# Designing a minibinder against an NlpC/P60 protein

The target, an NlpC/P60 domain-containing protein from Actinomycetes: MPATPRTLRTCALALAGLGLSASTLTALPAAAADGDPGSATTTTTATKTTTKTTTKRTAKRTAARRVSSRVLSARDIAMRQRGDAYAYGAAGPHRFDCSGLIRYSYARAGFDVPRTSRAQAGHTRRIAKKNMRAGDLMFFYGSGGVYHAGIFLRWSKGHALMLHSPGSGQRVRISAPWTSQWFGGTLRRR

The starting minibinder, 65 residues long: MRKMNKKEKKEFKQFLKDHVWNEYGMYKHRKKRKGKKPLSLKEWKKKNYFYMKKSFLQNKKEKKQ

Co-folded model of the target and the binder:
């Protein structure tokens, strides 16, 4: 039964992430510019002092960007599995259940994610729907807990789009959620 | 389909414990969307036992590769 996409919601909020990474990027250049004689403007000493403090914060943000790049690589690996068949308990290389697709794809990008969707939900950091970014995970729940998982791609016309392995007789594909009863989890830092 | 040894039977019990709820959860939601009453978990497991066992054994073969 195709999931009826939940009633259209303006879940694509204009307030998606204030670009916190961007505001911190302004601190980077000073440390990396030690070899630039052409700008010989002033006060090298004050710049270098500011640069050293900035370099510590820059290193932290660079590490966070590296994790984000690995999340996007995992998303790309999962996207390459489109058309592969669903199978109970499978985690690749050719057939997948919902959490097996995530396990397979994210392991190949260097993440140690657990095997079941319930364990994956507990392993990831919970995030608000408005803060979902490509490669964050979606966990569907009911009275018995988490029963399905997918990979968030983007907001489109007021609803999420995800990559998932949906069930028996089906193949890895892009779908909208059939319910609003899902929550986000991320492997990204911060 | 061949008989499972004692070790495999133990592994299959764990496989069911790990995966049945996801499968049954999706099954229930599909039935309810069609306006139909889903089978109980017990009846659903009975109906799907062979399918789950076949998948378990196939997955073991694929892991050895």
């Amino acid at each position: 039964m195709p999931a009826t996409p939940r009633t259209l919601r303006t879940c694509a909020l204009a307030l998606a992430g204030l670009g916190l990474s961007a505001s911190t990027l302004t601190a980077l250049p000073a440390a990396a510019a030690d070899g630039d004689p052409g700008s010989a403007t002033t006060t090298t000493t004050a710049t270098k002092t500011t640069t050293k403090t900035t370099t510590k914060r820059t290193a932290k943000r660079t590490a966070a960007r590296r994790v984000s790049s690995r999340v996007l690589s995992a998303r790309d690996i999962a996207m390459r599995q489109r058309g592969d068949a669903y199978a109970y308990g499978a985690a690749g290389p050719h057939r997948f259940d919902c959490s097996g697709l995530i396990r397979y794809s994210y392991a190949r990008a260097g993440f140690d994610v657990p095997r079941t969707s319930r364990a994956q939900a507990g392993h990831t950091r919970r995030i608000a729907k408005k803060n979902m970014r490509a490669g964050d995970l979606m966990f569907f729940y009911g009275s018995g807990g988490v029963y399905h998982a997918g990979i968030f791609l983007r907001w489109s016309k007021g609803h999420a789009l995800m990559l998932h392995s949906p069930g028996s007789g089906q193949r890895v594909r892009i779908s909208a959620p059939w319910t609003s009863q899902w929550f986000g989890g991320t492997l990204r830092r911060r | 389909m061949r008989k499972m040894n004692k070790k495999e039977k133990k592994e299959f019990k764990q496989f069911l414990k790990d995966h049945v709820w996801n499968e049954y959860g999706m099954y229930k939601h599909r039935k309810k969307r069609k306006g139909k009453k889903p089978l109980s978990l017990k009846e659903w497991k009975k109906k799907n036992y062979f399918y789950m066992k076949k998948s378990f054994l196939q997955n073991k073969k694929e892991k050895k590769q």

The site is made largely of target loops. One stretch carries Tyr86, Tyr88, Gly89 and Ala90, with Arg95 beyond. Another region includes Cys98, Ser99 and Ser117, and a third presents Tyr147, His148 and Trp178. The binder's first helix spans these regions, while its second meets Tyr88 and Arg95. Every target residue discussed is numbered above 65, so lower numbers always belong to the binder.

All structures and binding outcomes here are computed, and none comes from a measurement. Each round mutates the template, the best design so far, and is compared with it.

## Round 1: L16D + D18E

L16D + D18E against the starting design: the predicted advantage goes to the variant, which becomes the template. Leu16 has no lasting contact with the target, whereas Asp16 hydrogen-bonds to target Tyr88. Asp18 rests against target Thr116, which the longer Glu18 only grazes. The new hydrogen bond may help, but the mutations arrive together and neither can take the credit.

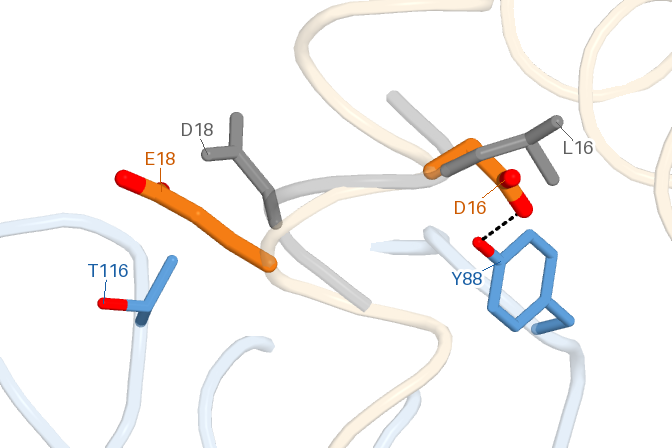
L16D and D18E near target Tyr88 and Thr116, with old side chains in gray, new ones in orange and target residues in blue. Throughout, dashed lines are the polar contacts of just the one model drawn; some don't hold up in repeat predictions, and the text doesn't count them.

## Round 2: D16I + Y27I

With D16I + Y27I in place, the binder is predicted to bind about as before, and the template stays. Ile16 cannot hydrogen-bond through its side chain and only brushes target Tyr88. Position 27 makes no consistent contact as either residue. The tie suggests that the Asp16 hydrogen bond is dispensable.

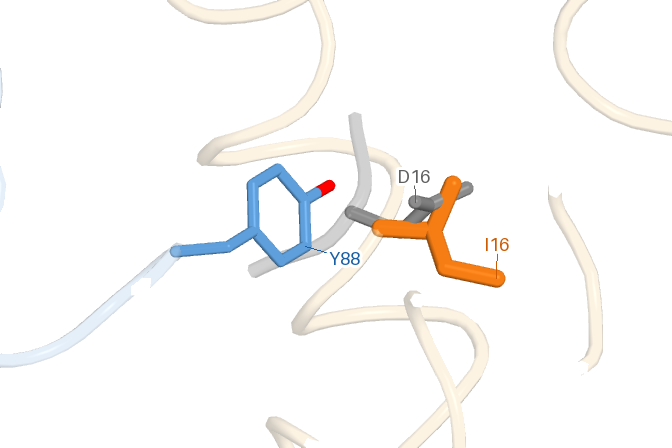
D16I beside target Tyr88.

## Round 3: F15L

At first look, F15L seems neutral for predicted binding, so Phe15 stays. The phenylalanine skims target Tyr88, while leucine settles against Tyr88 and Gly89. However, Tyr88 loses its hydrogen bonds to binder Asp16 and the Val20 backbone, which may cancel the closer packing.

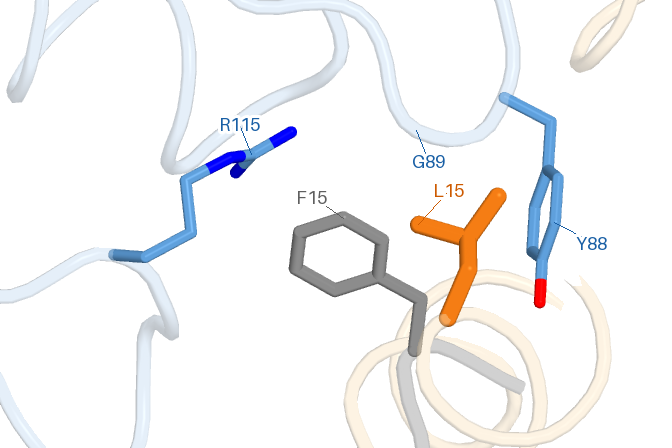
F15L with target Tyr88, Gly89 and Arg115.

## Round 4: H19K + R30L + Y51L + S55R

H19K + R30L + Y51L + S55R against the template: a large predicted advantage to the template, which is kept. The variant cannot be placed reliably on the target. In the template, His19 lies against target Tyr88 and Arg115, Arg30 hydrogen-bonds to the Pro166 backbone, and Tyr51 and Ser55 both bond to the Tyr88 backbone. Lysine near Arg115, or bulky arginine in a serine's space, could be unfavorable, but no single cause can be identified.

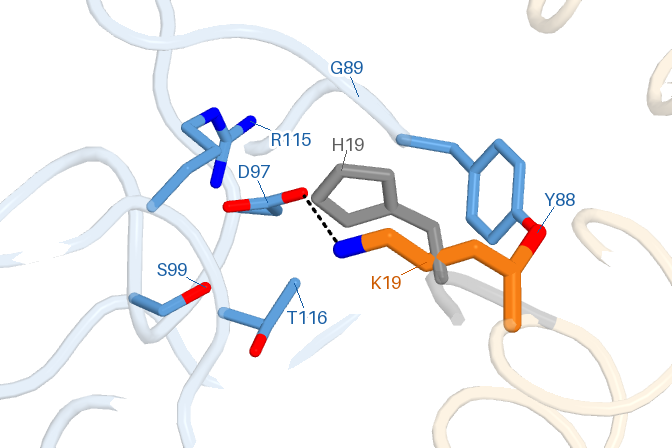
H19K with target residues including Tyr88, Asp97 and Arg115.

## Round 5: F15I

Once F15I is made, the binder is expected to hold the target more loosely, and the mutation is dropped. Both side chains make only glancing contact with target Tyr88, so the contacts do not explain the loss. Since leucine is tolerated, isoleucine's branch next to the backbone may suit this helical position less well.

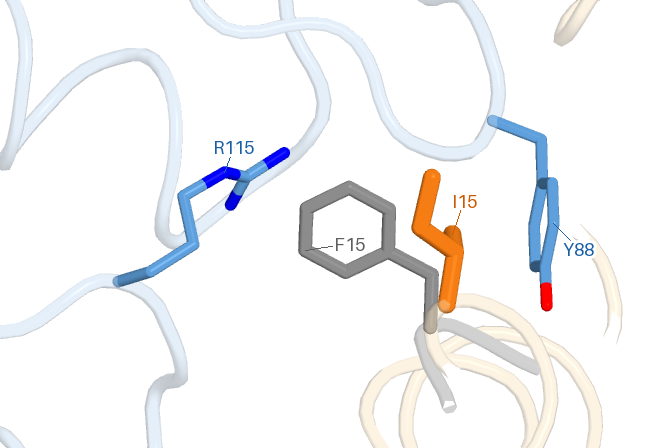
F15I near target Tyr88 and Arg115.

## Round 6: F15L + E23V + R30W + N48F

F15L + E23V + R30W + N48F appears to hurt predicted binding severely and is discarded. No dependable arrangement of the complex emerges. Valine cannot reproduce the hydrogen bond from Glu23 to target Tyr86, and tryptophan replaces the Arg30 that bonds to the Pro166 backbone. Asn48 has no regular target partner. F15L is neutral alone, so suspicion falls on the other mutations or their combination.

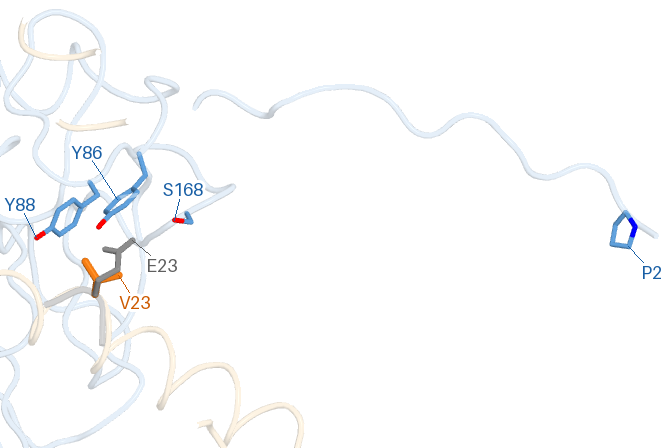
E23V near target Tyr86, Tyr88 and Ser168.

## Round 7: D16E

D16E against the template is a predicted tie, so Asp16 remains. Glutamate keeps the charge but adds a methylene, and the hydrogen bond to target Tyr88 gives way to a slight touch. The Val20 backbone also loses its bond to Tyr88. Again, the bond from position 16 looks optional.

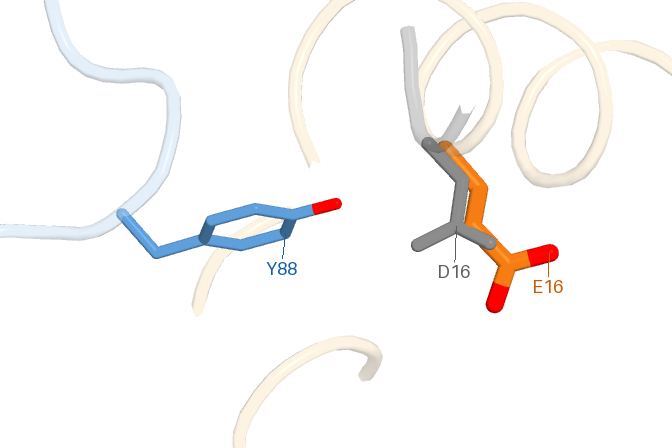
D16E beside target Tyr88.

## Round 8: K28H + H29N + M52W + E62D

With K28H + H29N + M52W + E62D, modelled binding is weaker, and the template stands. His29 lies against target Trp178 and hydrogen-bonds to it, while Asn29 contacts Tyr147 instead. Position 28 loses a marginal contact with target Ser143. Trp52 still meets Tyr88 and Asp62 keeps the salt bridge to Arg95, but binder Tyr51 loses its bond to the Tyr88 backbone. Either lost bond might contribute.

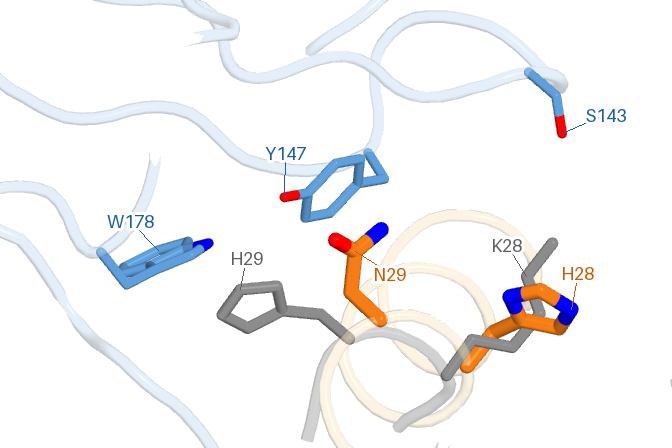
K28H and H29N with target Ser143, Tyr147 and Trp178.

## Round 9: Q58D

Q58D seems to make little difference to computed binding and is not kept. Gln58 lies along target Arg95, which the shorter aspartate hardly reaches, while binder Glu62 gains contacts with Pro93 and the His94 backbone. Placing an acid near an arginine does not guarantee a salt bridge.

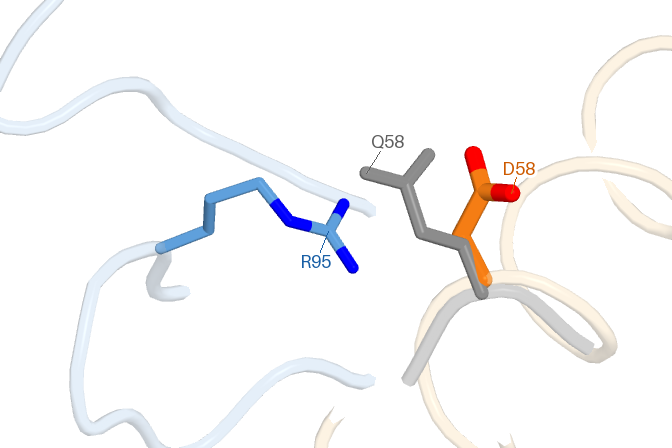
Q58D beside target Arg95.

## Round 10: N22M

N22M against the template: the prediction favors neither, and Asn22 stays. Asparagine contacts target Cys98 and Tyr147 and hydrogen-bonds to Ser117. Methionine gives up that bond but fits against Cys98, Thr116, Ser117 and Tyr147. Broader packing plausibly compensates for the lost polar interaction.

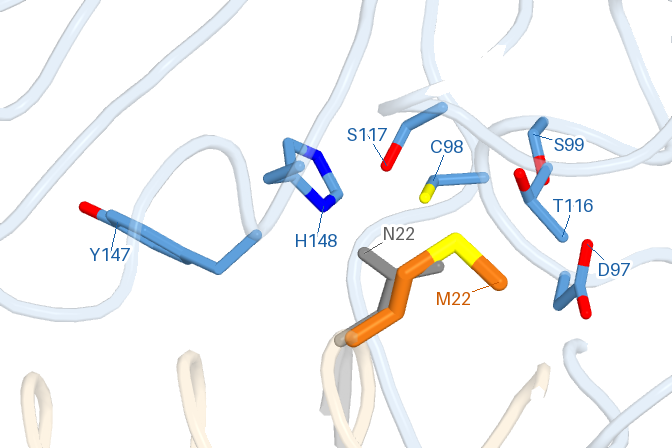
N22M among target residues including Cys98, Thr116, Ser117 and Tyr147.

## Round 11: Y51R

Once Y51R is introduced, the binder is predicted to bind more tightly, and this variant becomes the template. Tyr51 lies against target Tyr88 and bonds to its backbone, whereas Arg51 reaches Ser168 on a different loop. With binder Met52 and Ser55 already covering Tyr88, an additional point of attachment may be worth more.

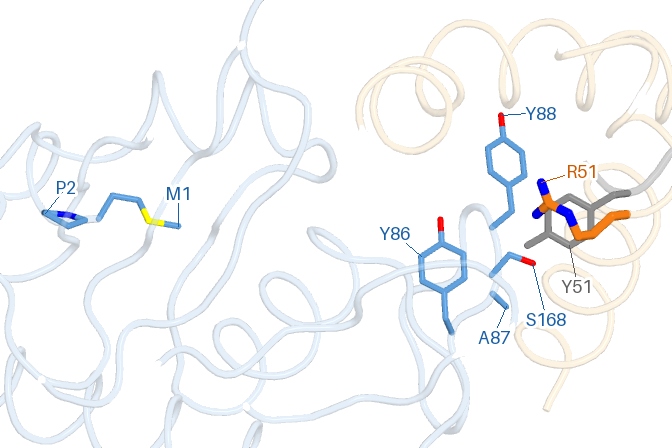
Y51R with target residues including Tyr86, Tyr88 and Ser168.

## Round 12: N22D

N22D looks helpful to predicted binding and is carried forward. Aspartate keeps the contact with target Cys98 and the bond to Ser117, loses Tyr147, and adds a hydrogen bond to Ser99. Nearby, binder His19 gains contact with Gly89, and Trp21 with Gly144 and the Val146 backbone. A carboxylate is a strong hydrogen-bond acceptor, which probably suits these serines better than an amide or methionine does.

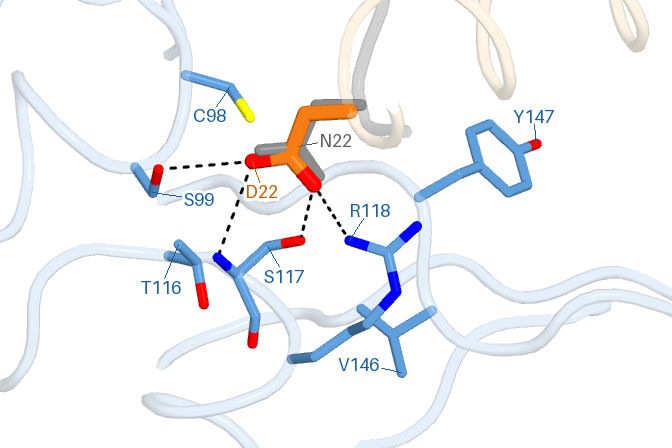
N22D with target residues including Cys98, Ser99 and Ser117.

## Round 13: R51S + M52V

R51S + M52V against the template: the predicted advantage lies with the template, which is retained. Ser51 falls short of target Ser168, although Val52 still touches Tyr88. Binder Glu23 picks up a bond to Ser168, while His29 and Arg33 lose contact with target Thr179 and Trp178, respectively. Lost reach at position 51 is a likely contributor, though M52V may share the cost.

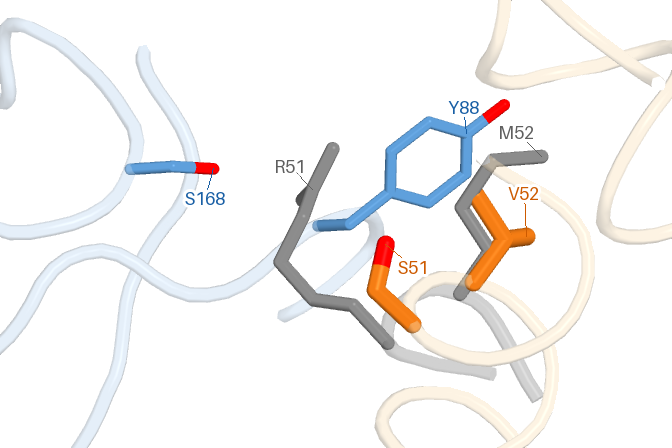
R51S and M52V near target Tyr88 and Ser168.

## Round 14: M26Q + Q58L

With M26Q + Q58L, expected binding is much the same, and neither mutation is kept. Met26 nestles against target Tyr147, His148 and Trp178. Glutamine loses Trp178 but hydrogen-bonds to His148 and the Tyr147 backbone, perhaps an even trade. Leu58 lies along target Arg95 as Gln58 does.

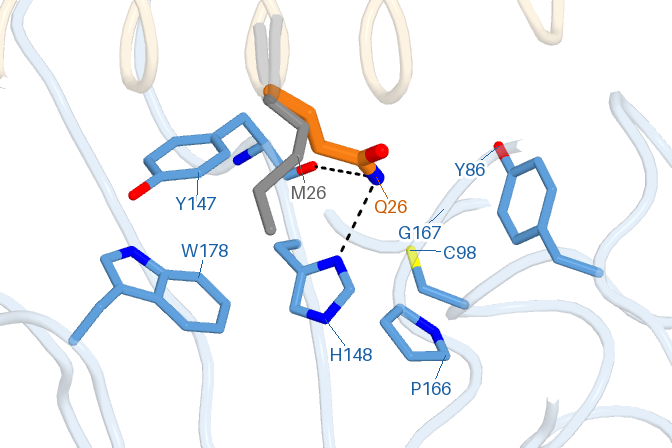
M26Q with target residues including Tyr147, His148 and Trp178.

## Round 15: N59Q

N59Q appears neutral for modelled binding, so the template is unchanged. Asn59 hydrogen-bonds to target Arg95 and to the backbones of Tyr88 and Gly89. Gln59 bonds to the Tyr88 and Ala90 backbones instead, and both residues rest on Ala90. This loop seems to accept more than one bonding pattern.

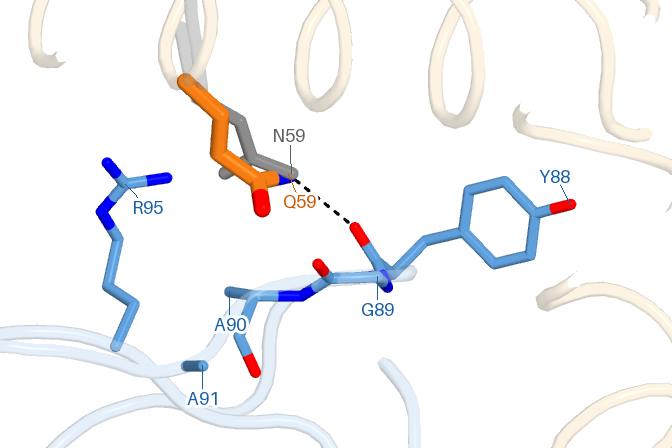
N59Q with target Tyr88, Gly89, Ala90 and Arg95.

## Round 16: M26Y

M26Y against the template: the variant has the predicted advantage and becomes the new template. Tyrosine keeps methionine's contacts with target Tyr147, His148 and Trp178 and extends to Pro166 and Gly167. Binder Arg30 and Arg33 now engage Trp178, while His29 exchanges its hydrogen bonds to Tyr147 and Trp178 for contact with Gly142. A broad ring probably fills this aromatic, proline-lined surface better than methionine or glutamine.

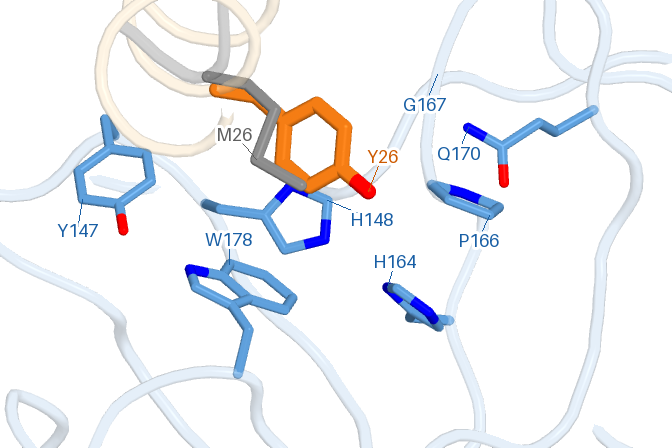
M26Y with target residues including Tyr147, His148, Pro166, Gly167 and Trp178.

## Round 17: R51K

Once R51K is made, the binder is predicted to bind far more loosely, so Arg51 stays. In this template the arginine both contacts target Ser168 and hydrogen-bonds to it, whereas lysine scarcely meets it. Binder Arg30 and Arg33 also lose Trp178, although Glu23 and His29 gain hydrogen bonds. Charge is conserved, so arginine's reach and flat guanidinium group probably matter, though the contacts only partly explain so large a loss.

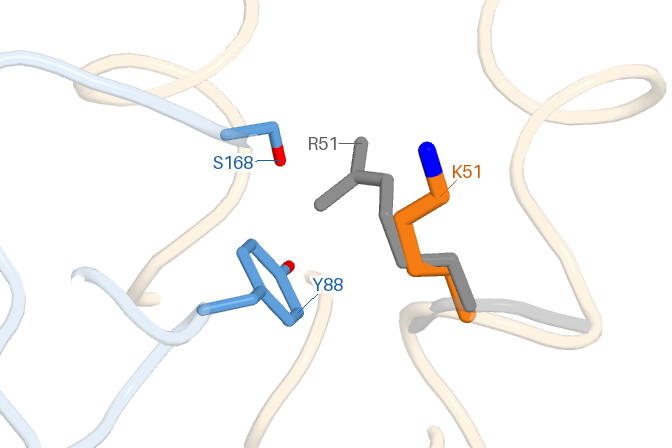
R51K near target Tyr88 and Ser168.

## Round 18: K7Q + E23D + K45M + N59I

K7Q + E23D + K45M + N59I seems to improve predicted binding, and the whole set is carried forward. Asp23 preserves the hydrogen bond to target Tyr86 and the contact with Tyr88. Ile59 replaces hydrogen bonds to Arg95 and the Gly89 backbone with nonpolar packing against Gly89 and Ala90. Positions 7 and 45 have no persistent target contact before or after. Isoleucine may suit the exposed surface of these small residues, but no mutation is isolated.

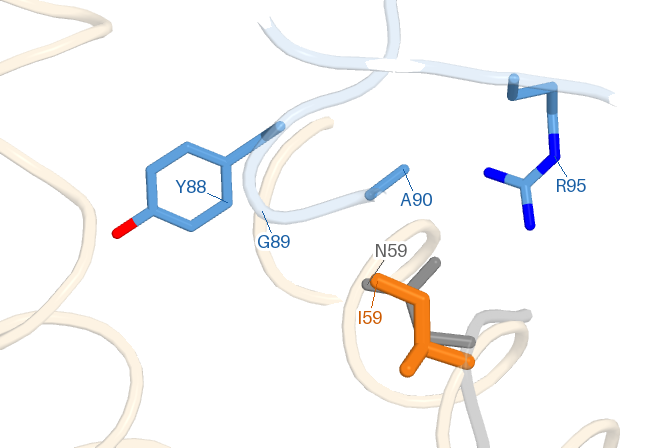
N59I with target Tyr88, Gly89, Ala90 and Arg95.

## The final design

The round 18 variant is the best overall: MRKMNKQEKKEFKQFDKEHVWDDYGYYKHRKKRKGKKPLSLKEWMKKNYFRMKKSFLQIKKEKKQ

It carries K7Q + L16D + D18E + N22D + E23D + M26Y + K45M + Y51R + N59I. It is predicted to bind far better than the starting design, and its interface is modelled with confidence.

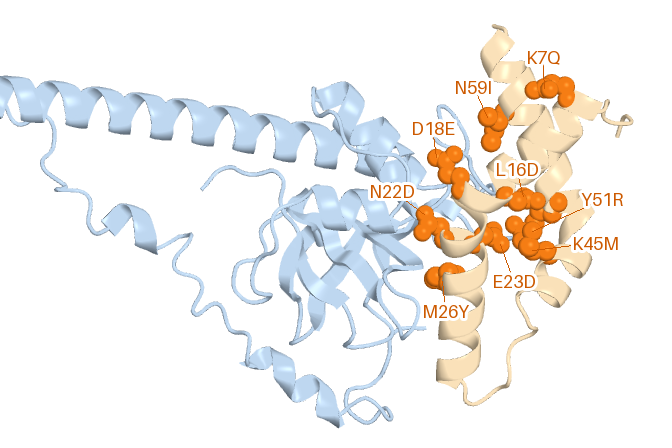
The whole final complex, with the target in pale blue, the binder in pale orange and side chains that differ from the start as orange spheres.

## What this target wants from a binder

The predictions favor three features supported by single mutations. Position 22 suits a short acid that bonds to target Ser99 and Ser117, even with the like charge of Asp97 nearby. Position 26 suits tyrosine, spread across target His148, Pro166, Gly167 and Trp178. Position 51 suits arginine, reaching target Ser168.

Around these, the favored design surrounds target Tyr88 with binder Phe15, Asp16, His19, Asp23, Met52 and Ser55. It keeps an acid at 23 for Tyr86 and another at 62 for Arg95, places Ile59 against Gly89 and Ala90, and holds Trp178 with Arg30 and Arg33. Most of these preferences are less certain, because they are never tested alone. Positions 16 and 58 appear tolerant.

The predictions argue against lysine at 51 and isoleucine at 15, and less directly against serine at 51. They also discourage replacing several hydrogen-bonding interface residues at once with nonpolar or much bulkier ones. Even a conservative substitution needs checking, since reach and shape can matter as much as charge.